Side-chain requirements of a nanobody interface with a HicB family protein

A leucine on a helical surface, flanked along the helix by acidic residues, is the most distinctive feature of the site examined here. The target is a HicB family protein from Candidatus Atribacteria bacterium HGW-Atribacteria-1, and the binder is a nanobody of 118 residues. All structures and binding outcomes are computed predictions, untested by experiment.

Target sequence: MKKEMIYIILTYMINKEDKMFFAHCPELDIASQGETVEEANNNLKDAVILYLDTIEELGTREEIFKKRNIKIYHYKPKPTSRKINMPKSYNNFPFITQQAMSIT

Starting nanobody: QVQLQESGGGLVQAGGSLRLSCAASGSTSNIFATGWYRQAPGKEREFVAAILLSGTTMYADSVKGRFTISRDNAKNTVYLQMNSLKPEDTAVYYCAVYFRGPGRYRYWGQGTQVTVSS

Structure prediction before any mutation:
Amino acid sequence: MKKEMIYIILTYMINKEDKMFFAHCPELDIASQGETVEEANNNLKDAVILYLDTIEELGTREEIFKKRNIKIYHYKPKPTSRKINMPKSYNNFPFITQQAMSIT
Amino acid sequence: QVQLQESGGGLVQAGGSLRLSCAASGSTSNIFATGWYRQAPGKEREFVAAILLSGTTMYADSVKGRFTISRDNAKNTVYLQMNSLKPEDTAVYYCAVYFRGPGRYRYWGQGTQVTVSS
Repeated sequence: MKKEMIYIILTYMINKEDKMFFAHCPELDIASQGETVEEANNNLKDAVILYLDTIEELGTREEIFKKRNIKIYHYKPKPTSRKINMPKSYNNFPFITQQAMSIT
Repeated sequence: QVQLQESGGGLVQAGGSLRLSCAASGSTSNIFATGWYRQAPGKEREFVAAILLSGTTMYADSVKGRFTISRDNAKNTVYLQMNSLKPEDTAVYYCAVYFRGPGRYRYWGQGTQVTVSS
């Protein structure tokens, strides 16, 4: 099998509730938490990587991507929402970032 | 070397509950995540749920709201609480651990049978 550069765009949404931060990847419906924004984000990234590795190994990746309407790119896409969803205040807005992830 | 021992499988009526256990022993210090997988006869093995060292949990869509994964660190044991069981949940359930390190490693248990009768 040749090495192909395949990418997807994932969204990382972080909300604050009391003194905890909750991170969510809506495309994969994976959630995590942490005591800081960085911790919640890193915990979510770890879970996303494990999940993607798992569905690749099990051979269910294409079925899941179709079901969840996840677009596959054959070039490195440029995430589009960084500017639109940046909060002005840490306490009142979700942090929303997008990342292009290689899945080969 | 790590050893995994699954338990808690069996026969249960539809709508019932079971709790599976995965006890890890031996070289457990680098375990990054523990997951449950299942395989029905004639089907490919599928992901059910996982819990990471951070406490983050993940579930397959087919089991969300019905299954809960948890960990008891004192016992090096991960549990899968299965509620509202359906006949389609019938499968051999496998515990697997993921080790931290370069690349990824997955180590499988021997499996425990879950049978849900109508």

Residues are numbered sequentially along each chain, without an antibody numbering scheme. In the starting model, that leucine, target Leu50, meets binder Leu52 and Met58 of CDR2 and Tyr98 of CDR3. Binder Arg104 and Arg106 pair with target Asp53 and Glu57, while framework residues Tyr37 and Phe47 rest against target Thr54. Each step makes a substitution in the parent sequence, meaning the best design up to that point, and is judged against it.

Step 1. Variant L52R has decreased predicted affinity relative to the parent sequence. Binder Leu52, in CDR2, lies against target Asp46, Ala47 and Leu50, whereas the arginine variant cannot be placed with confidence. Although arginine could in principle pair with Asp46, a long, charged side chain is probably a poor match for the nonpolar remainder of this patch.

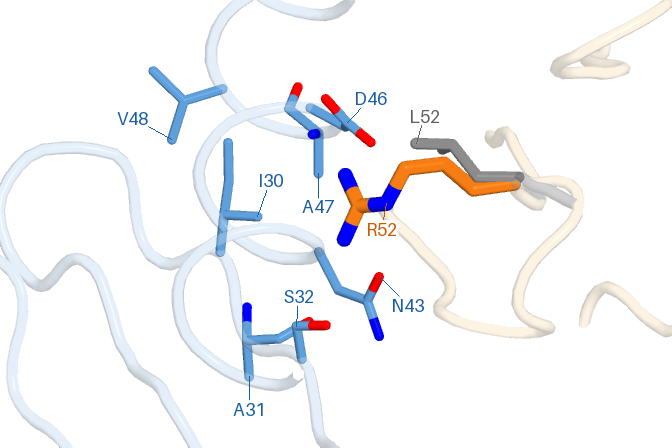
L52R, laid onto the earlier design's pose near target Asp46 and Ala47, with the old side chain in gray, the new one in orange and target residues in blue. Dashes in these pictures mark polar contacts in a single prediction; the description keeps to bonds found in a majority of the models.

Step 2. Predicted binding strength for the R106N variant is lower than for the parent sequence. Binder Arg106, in CDR3, forms a hydrogen bond to target Thr54 and a salt bridge with Glu57. Asparagine gives no reliable pose, plausibly because it has neither the charge nor the reach to maintain that arrangement.

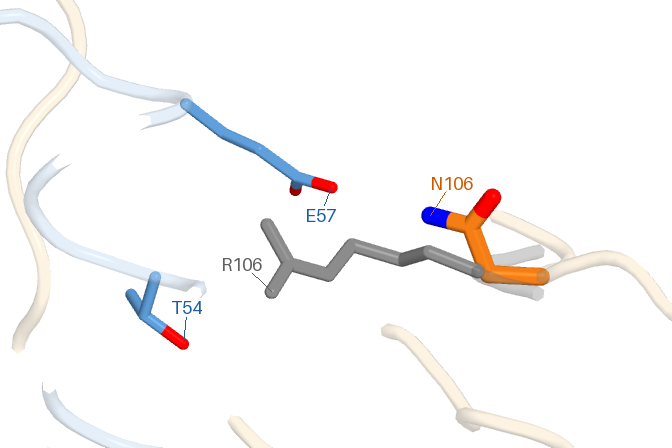
R106N, laid onto the earlier design's pose, with target Thr54 and Glu57.

Step 3. There is reason to expect that L53K makes binding to the target stronger. Neither leucine nor lysine at this CDR2 position touches the target consistently, so the contacts do not explain the gain. Lysine may suit a solvent-facing position, or add attraction to an acidic site from a distance. L53K is carried forward.

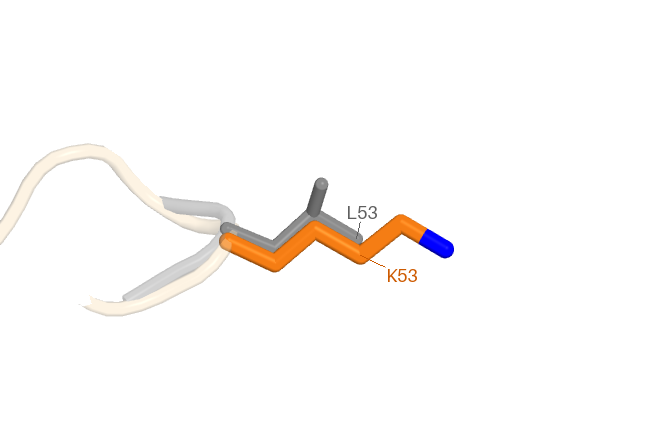
L53K, with no target residue close enough to be drawn.

Step 4. In comparison to the parent sequence, the binder carrying A50W shows a predicted loss of affinity. Binder Ala50, in CDR2, has no lasting target contact, while tryptophan reaches target Leu50, Tyr51 and Thr54. The pose shifts, however: binder Arg104 gains contact with target Ile49, but binder Phe47, Leu52 and Met58 lose their hold on target Tyr51, Leu50 and Ala47, respectively. Among these neighbours, the ring appears to be accommodated at the expense of existing packing.

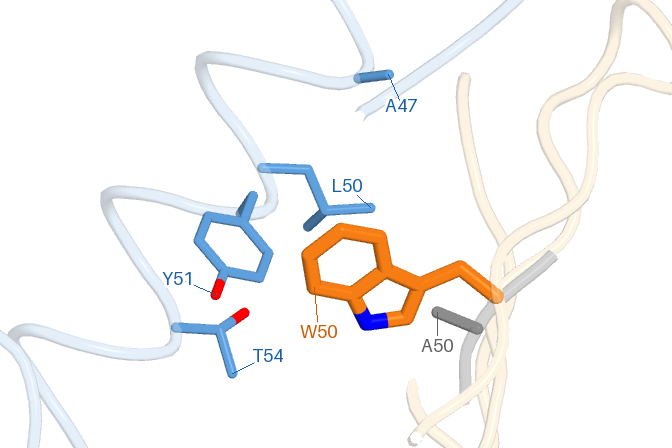
A50W with target Ala47, Leu50, Tyr51 and Thr54.

Step 5. Variant L52V has sharply decreased predicted affinity relative to the parent sequence, and its position on the target is uncertain. Valine keeps the hydrophobic character of binder Leu52 but is shorter and branches next to the backbone. It probably cannot span target Asp46, Ala47 and Leu50 as leucine does.

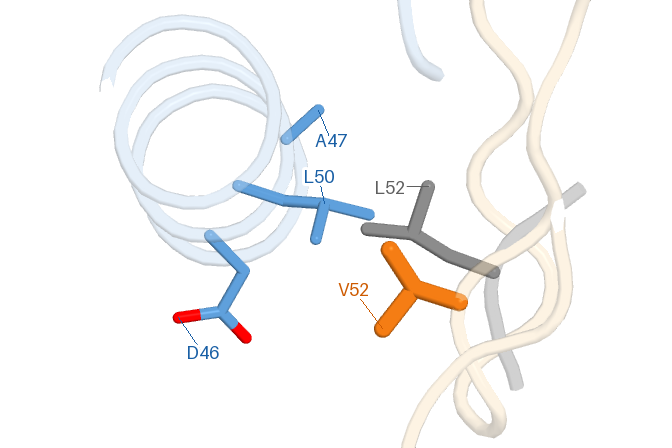
L52V with target Asp46, Ala47 and Leu50.

Step 6. Computed binding strength for the L52G variant is far lower than for the parent sequence. Glycine removes the side chain that covers target Asp46, Ala47 and Leu50, and no dependable pose emerges. A gap in the interface and a more flexible CDR2 are both plausible causes.

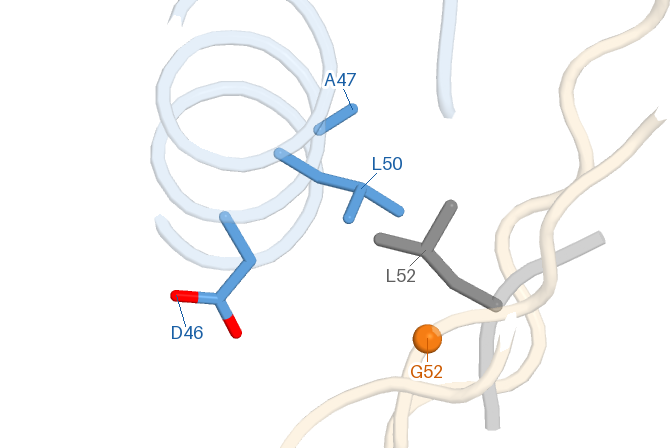
L52G with target Asp46, Ala47 and Leu50.

Step 7. T56L is expected to make binding to the target much weaker. Binder Thr56, in CDR2, sits against Ser32 on a target strand, and the leucine variant has no well-defined placement. Leucine is larger and lacks a hydroxyl, either of which could be unfavorable beside a small polar residue.

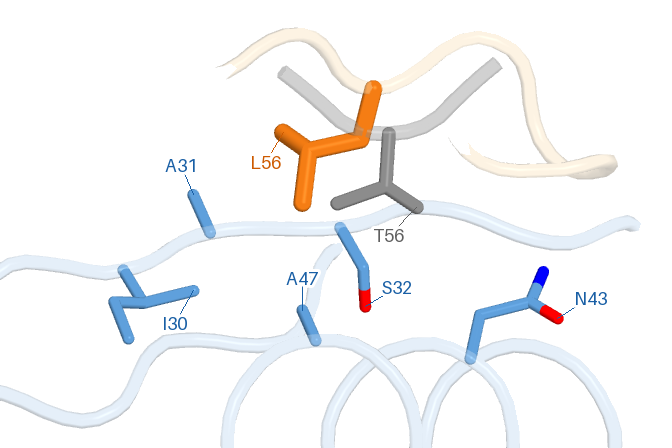
T56L with target Ile30, Ala31, Ser32, Asn43 and Ala47.

Step 8. Compared with the parent sequence, the binder carrying Y98F shows a large predicted loss of affinity. Binder Tyr98, in CDR3, packs against target Leu50, and although phenylalanine retains the ring, the complex is no longer modelled with confidence. The missing hydroxyl therefore seems to matter, but the parent's contacts do not reveal why.

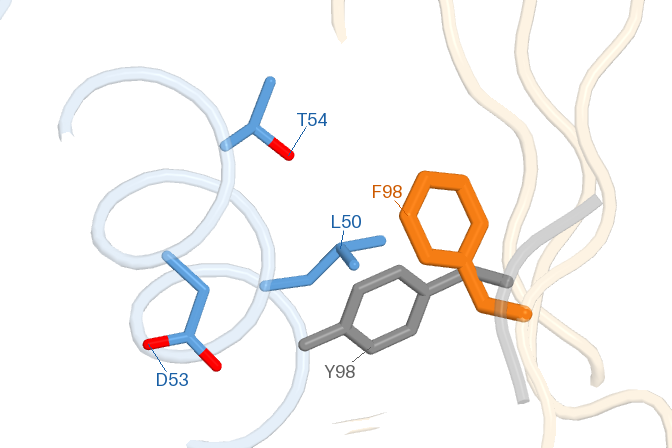
Y98F with target Leu50, Asp53 and Thr54.

Step 9. Variant T56S has greatly decreased predicted affinity relative to the parent sequence and yields no trustworthy pose. Serine preserves the hydroxyl of binder Thr56 and lacks only its methyl group. That group may improve the fit against target Ser32 or help hold the local backbone in shape.

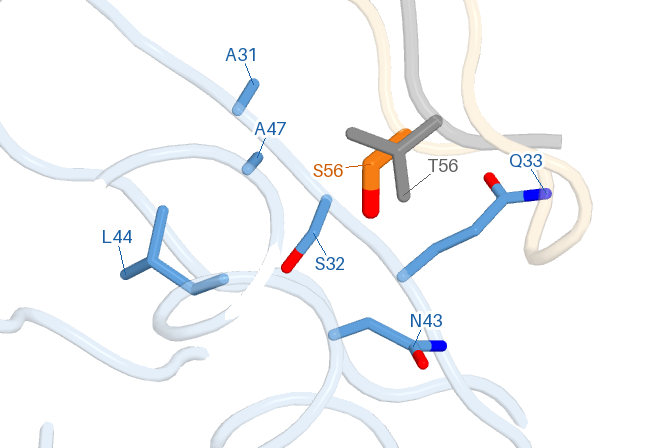
T56S with nearby target residues, including Ala31, Ser32, Asn43 and Ala47.

Step 10. Predicted binding strength for the T56H variant is far lower than for the parent sequence. Histidine replaces the compact threonine beside target Ser32 with a ring, and the binder's placement is again unresolved. Since histidine can form hydrogen bonds, the result suggests that polarity alone is insufficient and that size and shape matter here.

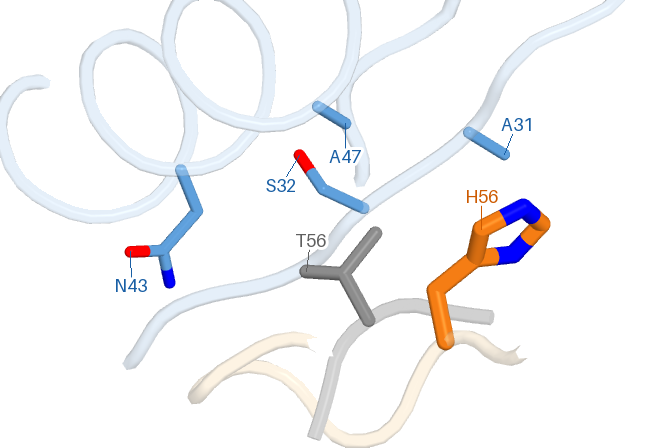
T56H with target Ala31, Ser32, Asn43 and Ala47.

Step 11. There is reason to expect that F32N strengthens binding to the target. In the parent sequence, binder Phe32 of CDR1 leans on target Asp46 and Leu50, whereas asparagine makes no persistent contact. The aromatic packing is apparently dispensable, though its removal does not itself explain the improvement. F32N joins L53K in the parent sequence.

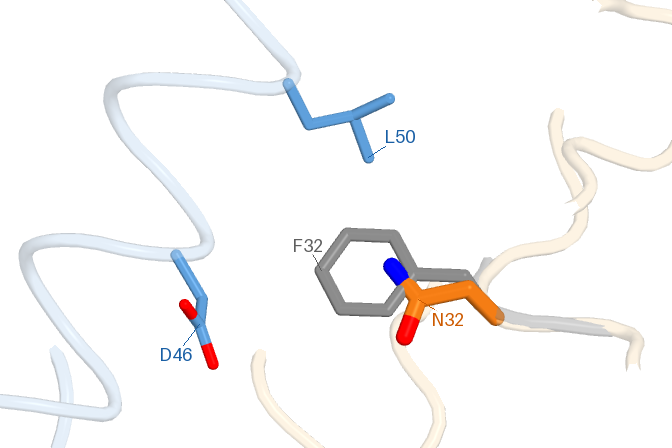
F32N with target Asp46 and Leu50.

Step 12. In comparison to the parent sequence, the binder carrying L52I shows a large loss of computed affinity. Isoleucine keeps the contact with target Ala47 but gives up Asp46 and Leu50, and elsewhere binder Arg45 parts from target Leu58. Because leucine and isoleucine are isomers, the loss points to the position of the branch, and hence to shape.

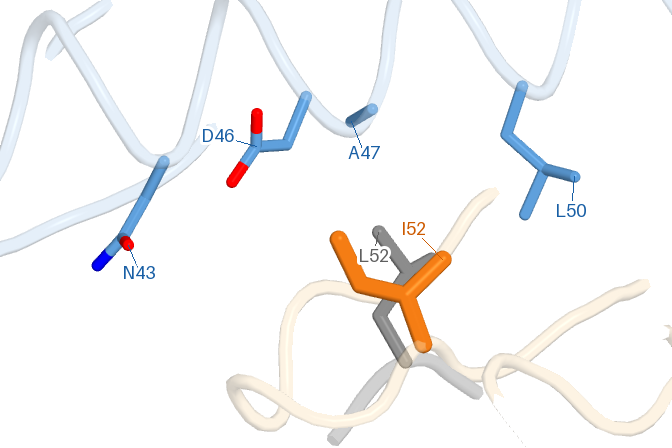
L52I with target Asn43, Asp46, Ala47 and Leu50.

Step 13. Variant L52S has markedly decreased predicted affinity relative to the parent sequence, with no convincing pose. Small and polar, serine presumably leaves target Ala47 and Leu50 poorly covered, and any hydrogen bond it might offer Asp46 does not appear to compensate.

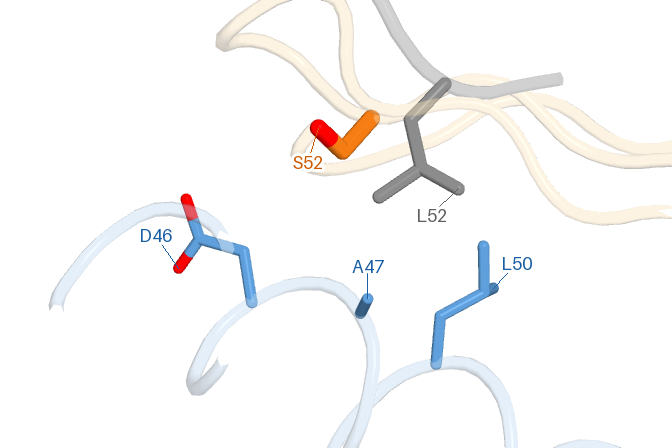
L52S with target Asp46, Ala47 and Leu50.

Step 14. Predicted binding strength for the R100Y variant is about level with that of the parent sequence. Binder Arg100, in CDR3, forms a salt bridge with target Asp46, which tyrosine only grazes. This ion pair seems to contribute little, perhaps because water competes for both charges. Arginine is retained.

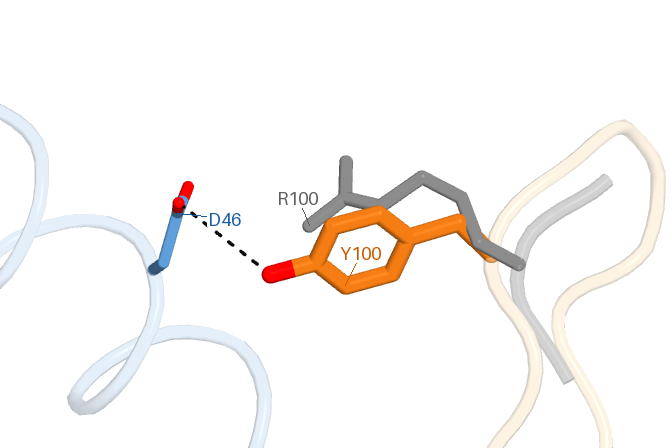
R100Y with target Asp46.

Step 15. M58I is expected to make binding to the target stronger. Binder Met58, in CDR2, contacts target Ile30, Ala47, Leu50 and Tyr51, and isoleucine keeps these except for Leu50. As no new partner appears, the gain may come from a more compact, less flexible side chain fitting the hydrophobic patch between strand and helix. M58I is carried forward with F32N/L53K.

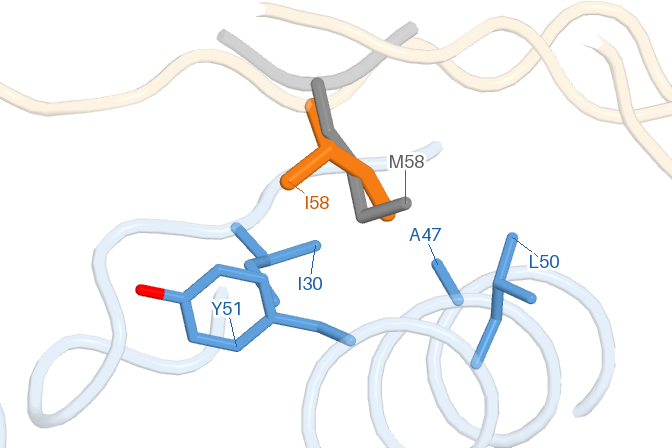
M58I with target Ile30, Ala47, Leu50 and Tyr51.

Step 16. Relative to the parent sequence, the binder carrying R106L shows a large predicted loss of affinity. Leucine touches target Glu57 but forfeits arginine's salt bridge to it, along with the hydrogen bond and packing at Thr54. A new contact between binder Ala33 and target Leu50 does not offset this. Together with R106N, the result suggests a need for a long, positively charged hydrogen-bond donor.

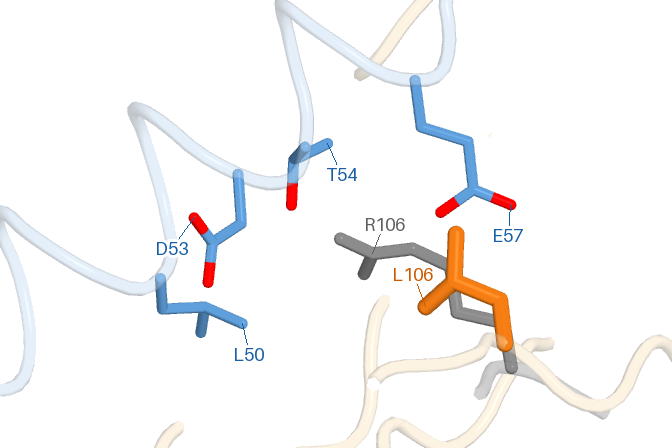
R106L with target Leu50, Asp53, Thr54 and Glu57.

Step 17. Variant T56S, now made in the F32N/L53K/M58I background, has decreased predicted affinity relative to the parent sequence. Binder Thr56 here touches target Ser32 and Ala47. Serine stays against Ser32 and adds a hydrogen bond to it, but loses Ala47. The penalty is milder than in step 9, yet the methyl group of threonine still seems worth more than the added bond.

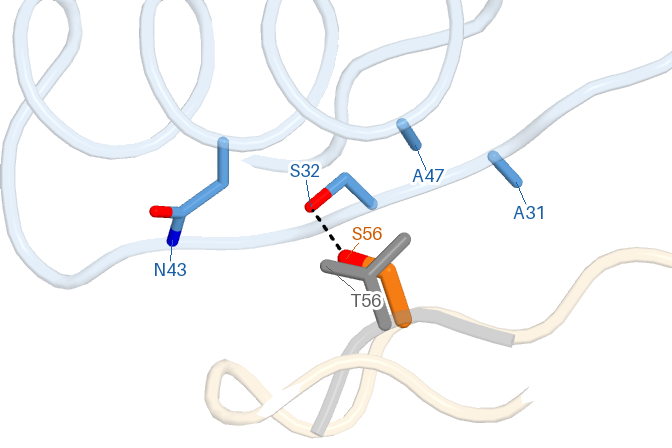
T56S with target Ala31, Ser32, Asn43 and Ala47.

Step 18. Predicted binding strength for the A50W variant, made in the same background, is higher than for the parent sequence. Where alanine makes no regular contact, tryptophan packs against target Leu50 and donates a hydrogen bond to Thr54, without the shift and lost packing of step 4. The parent sequence has since acquired F32N/M58I. Isoleucine's withdrawal from target Leu50 may leave room for the ring, although no variant separates the roles of these two substitutions. A50W is carried forward.

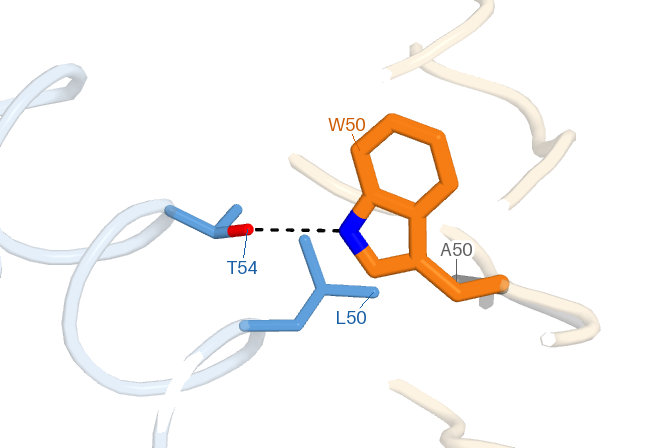
A50W with target Leu50 and Thr54.

Step 19. There is reason to expect that N32F makes binding neither stronger nor weaker. Restoring phenylalanine to CDR1 recovers contact with target Asp46, which asparagine lacks, but not the earlier contact with Leu50. The advantage of asparagine in step 11 thus appears to depend on the surrounding sequence. Binder Asn32 is retained.

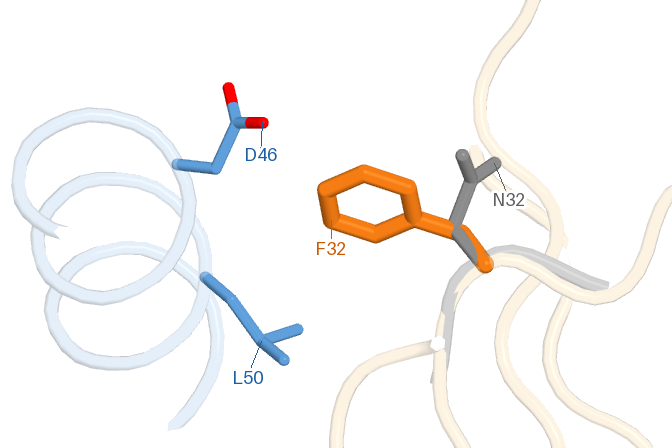
N32F with target Asp46 and Leu50.

The best design overall is F32N/A50W/L53K/M58I. Its interface is modelled with confidence, and its predicted binding is far stronger than that of the starting nanobody.

Final nanobody: QVQLQESGGGLVQAGGSLRLSCAASGSTSNINATGWYRQAPGKEREFVAWILKSGTTIYADSVKGRFTISRDNAKNTVYLQMNSLKPEDTAVYYCAVYFRGPGRYRYWGQGTQVTVSS

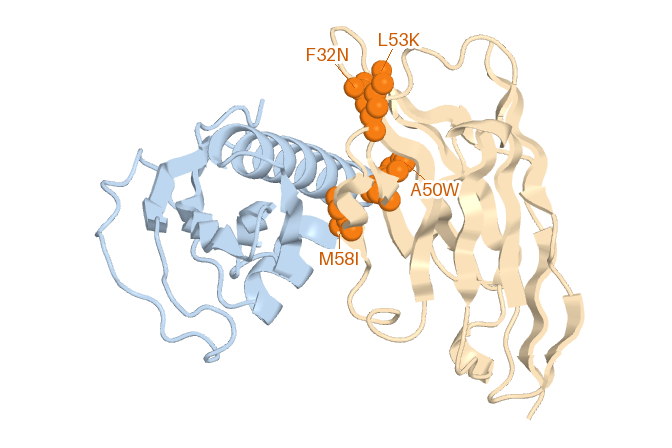
The whole final complex, with the target in pale blue, the binder in pale orange and side chains that differ from the start as orange spheres.

The predictions favor a binder that closely covers target Ala47, Leu50 and Tyr51 with side chains of particular shapes. Binder position 52 calls for leucine, which outperforms every replacement tried, including isoleucine. Position 58 favors isoleucine, reaching across to target Ile30, and position 98 favors tyrosine with its hydroxyl intact. Tryptophan at binder position 50 adds packing on target Leu50 and a hydrogen bond to Thr54, but helps only in the background containing F32N/M58I. Beside target Ser32, binder position 56 favors threonine over both smaller and larger residues.

Around this core, the predictions favor positive charge, most clearly binder Arg106 against target Thr54 and Glu57. Binder Arg100 can give way to tyrosine with little effect, Lys53 is preferred to leucine without direct contact, and position 32 accepts asparagine or phenylalanine in the final background. The final model also pairs binder Arg104 with target Asp53, binder Lys64 with target Asp29, and binder Asp61 with target Lys67 and Arg68, while binder Tyr37 and Phe47 pack on target Thr54. None of these binder positions is varied, so their importance is unknown. The changes to avoid, on these predictions, are neutralizing binder Arg106, adding bulk at position 50 without regard to its neighbours, and treating similar residues as interchangeable at positions 52, 56 and 98.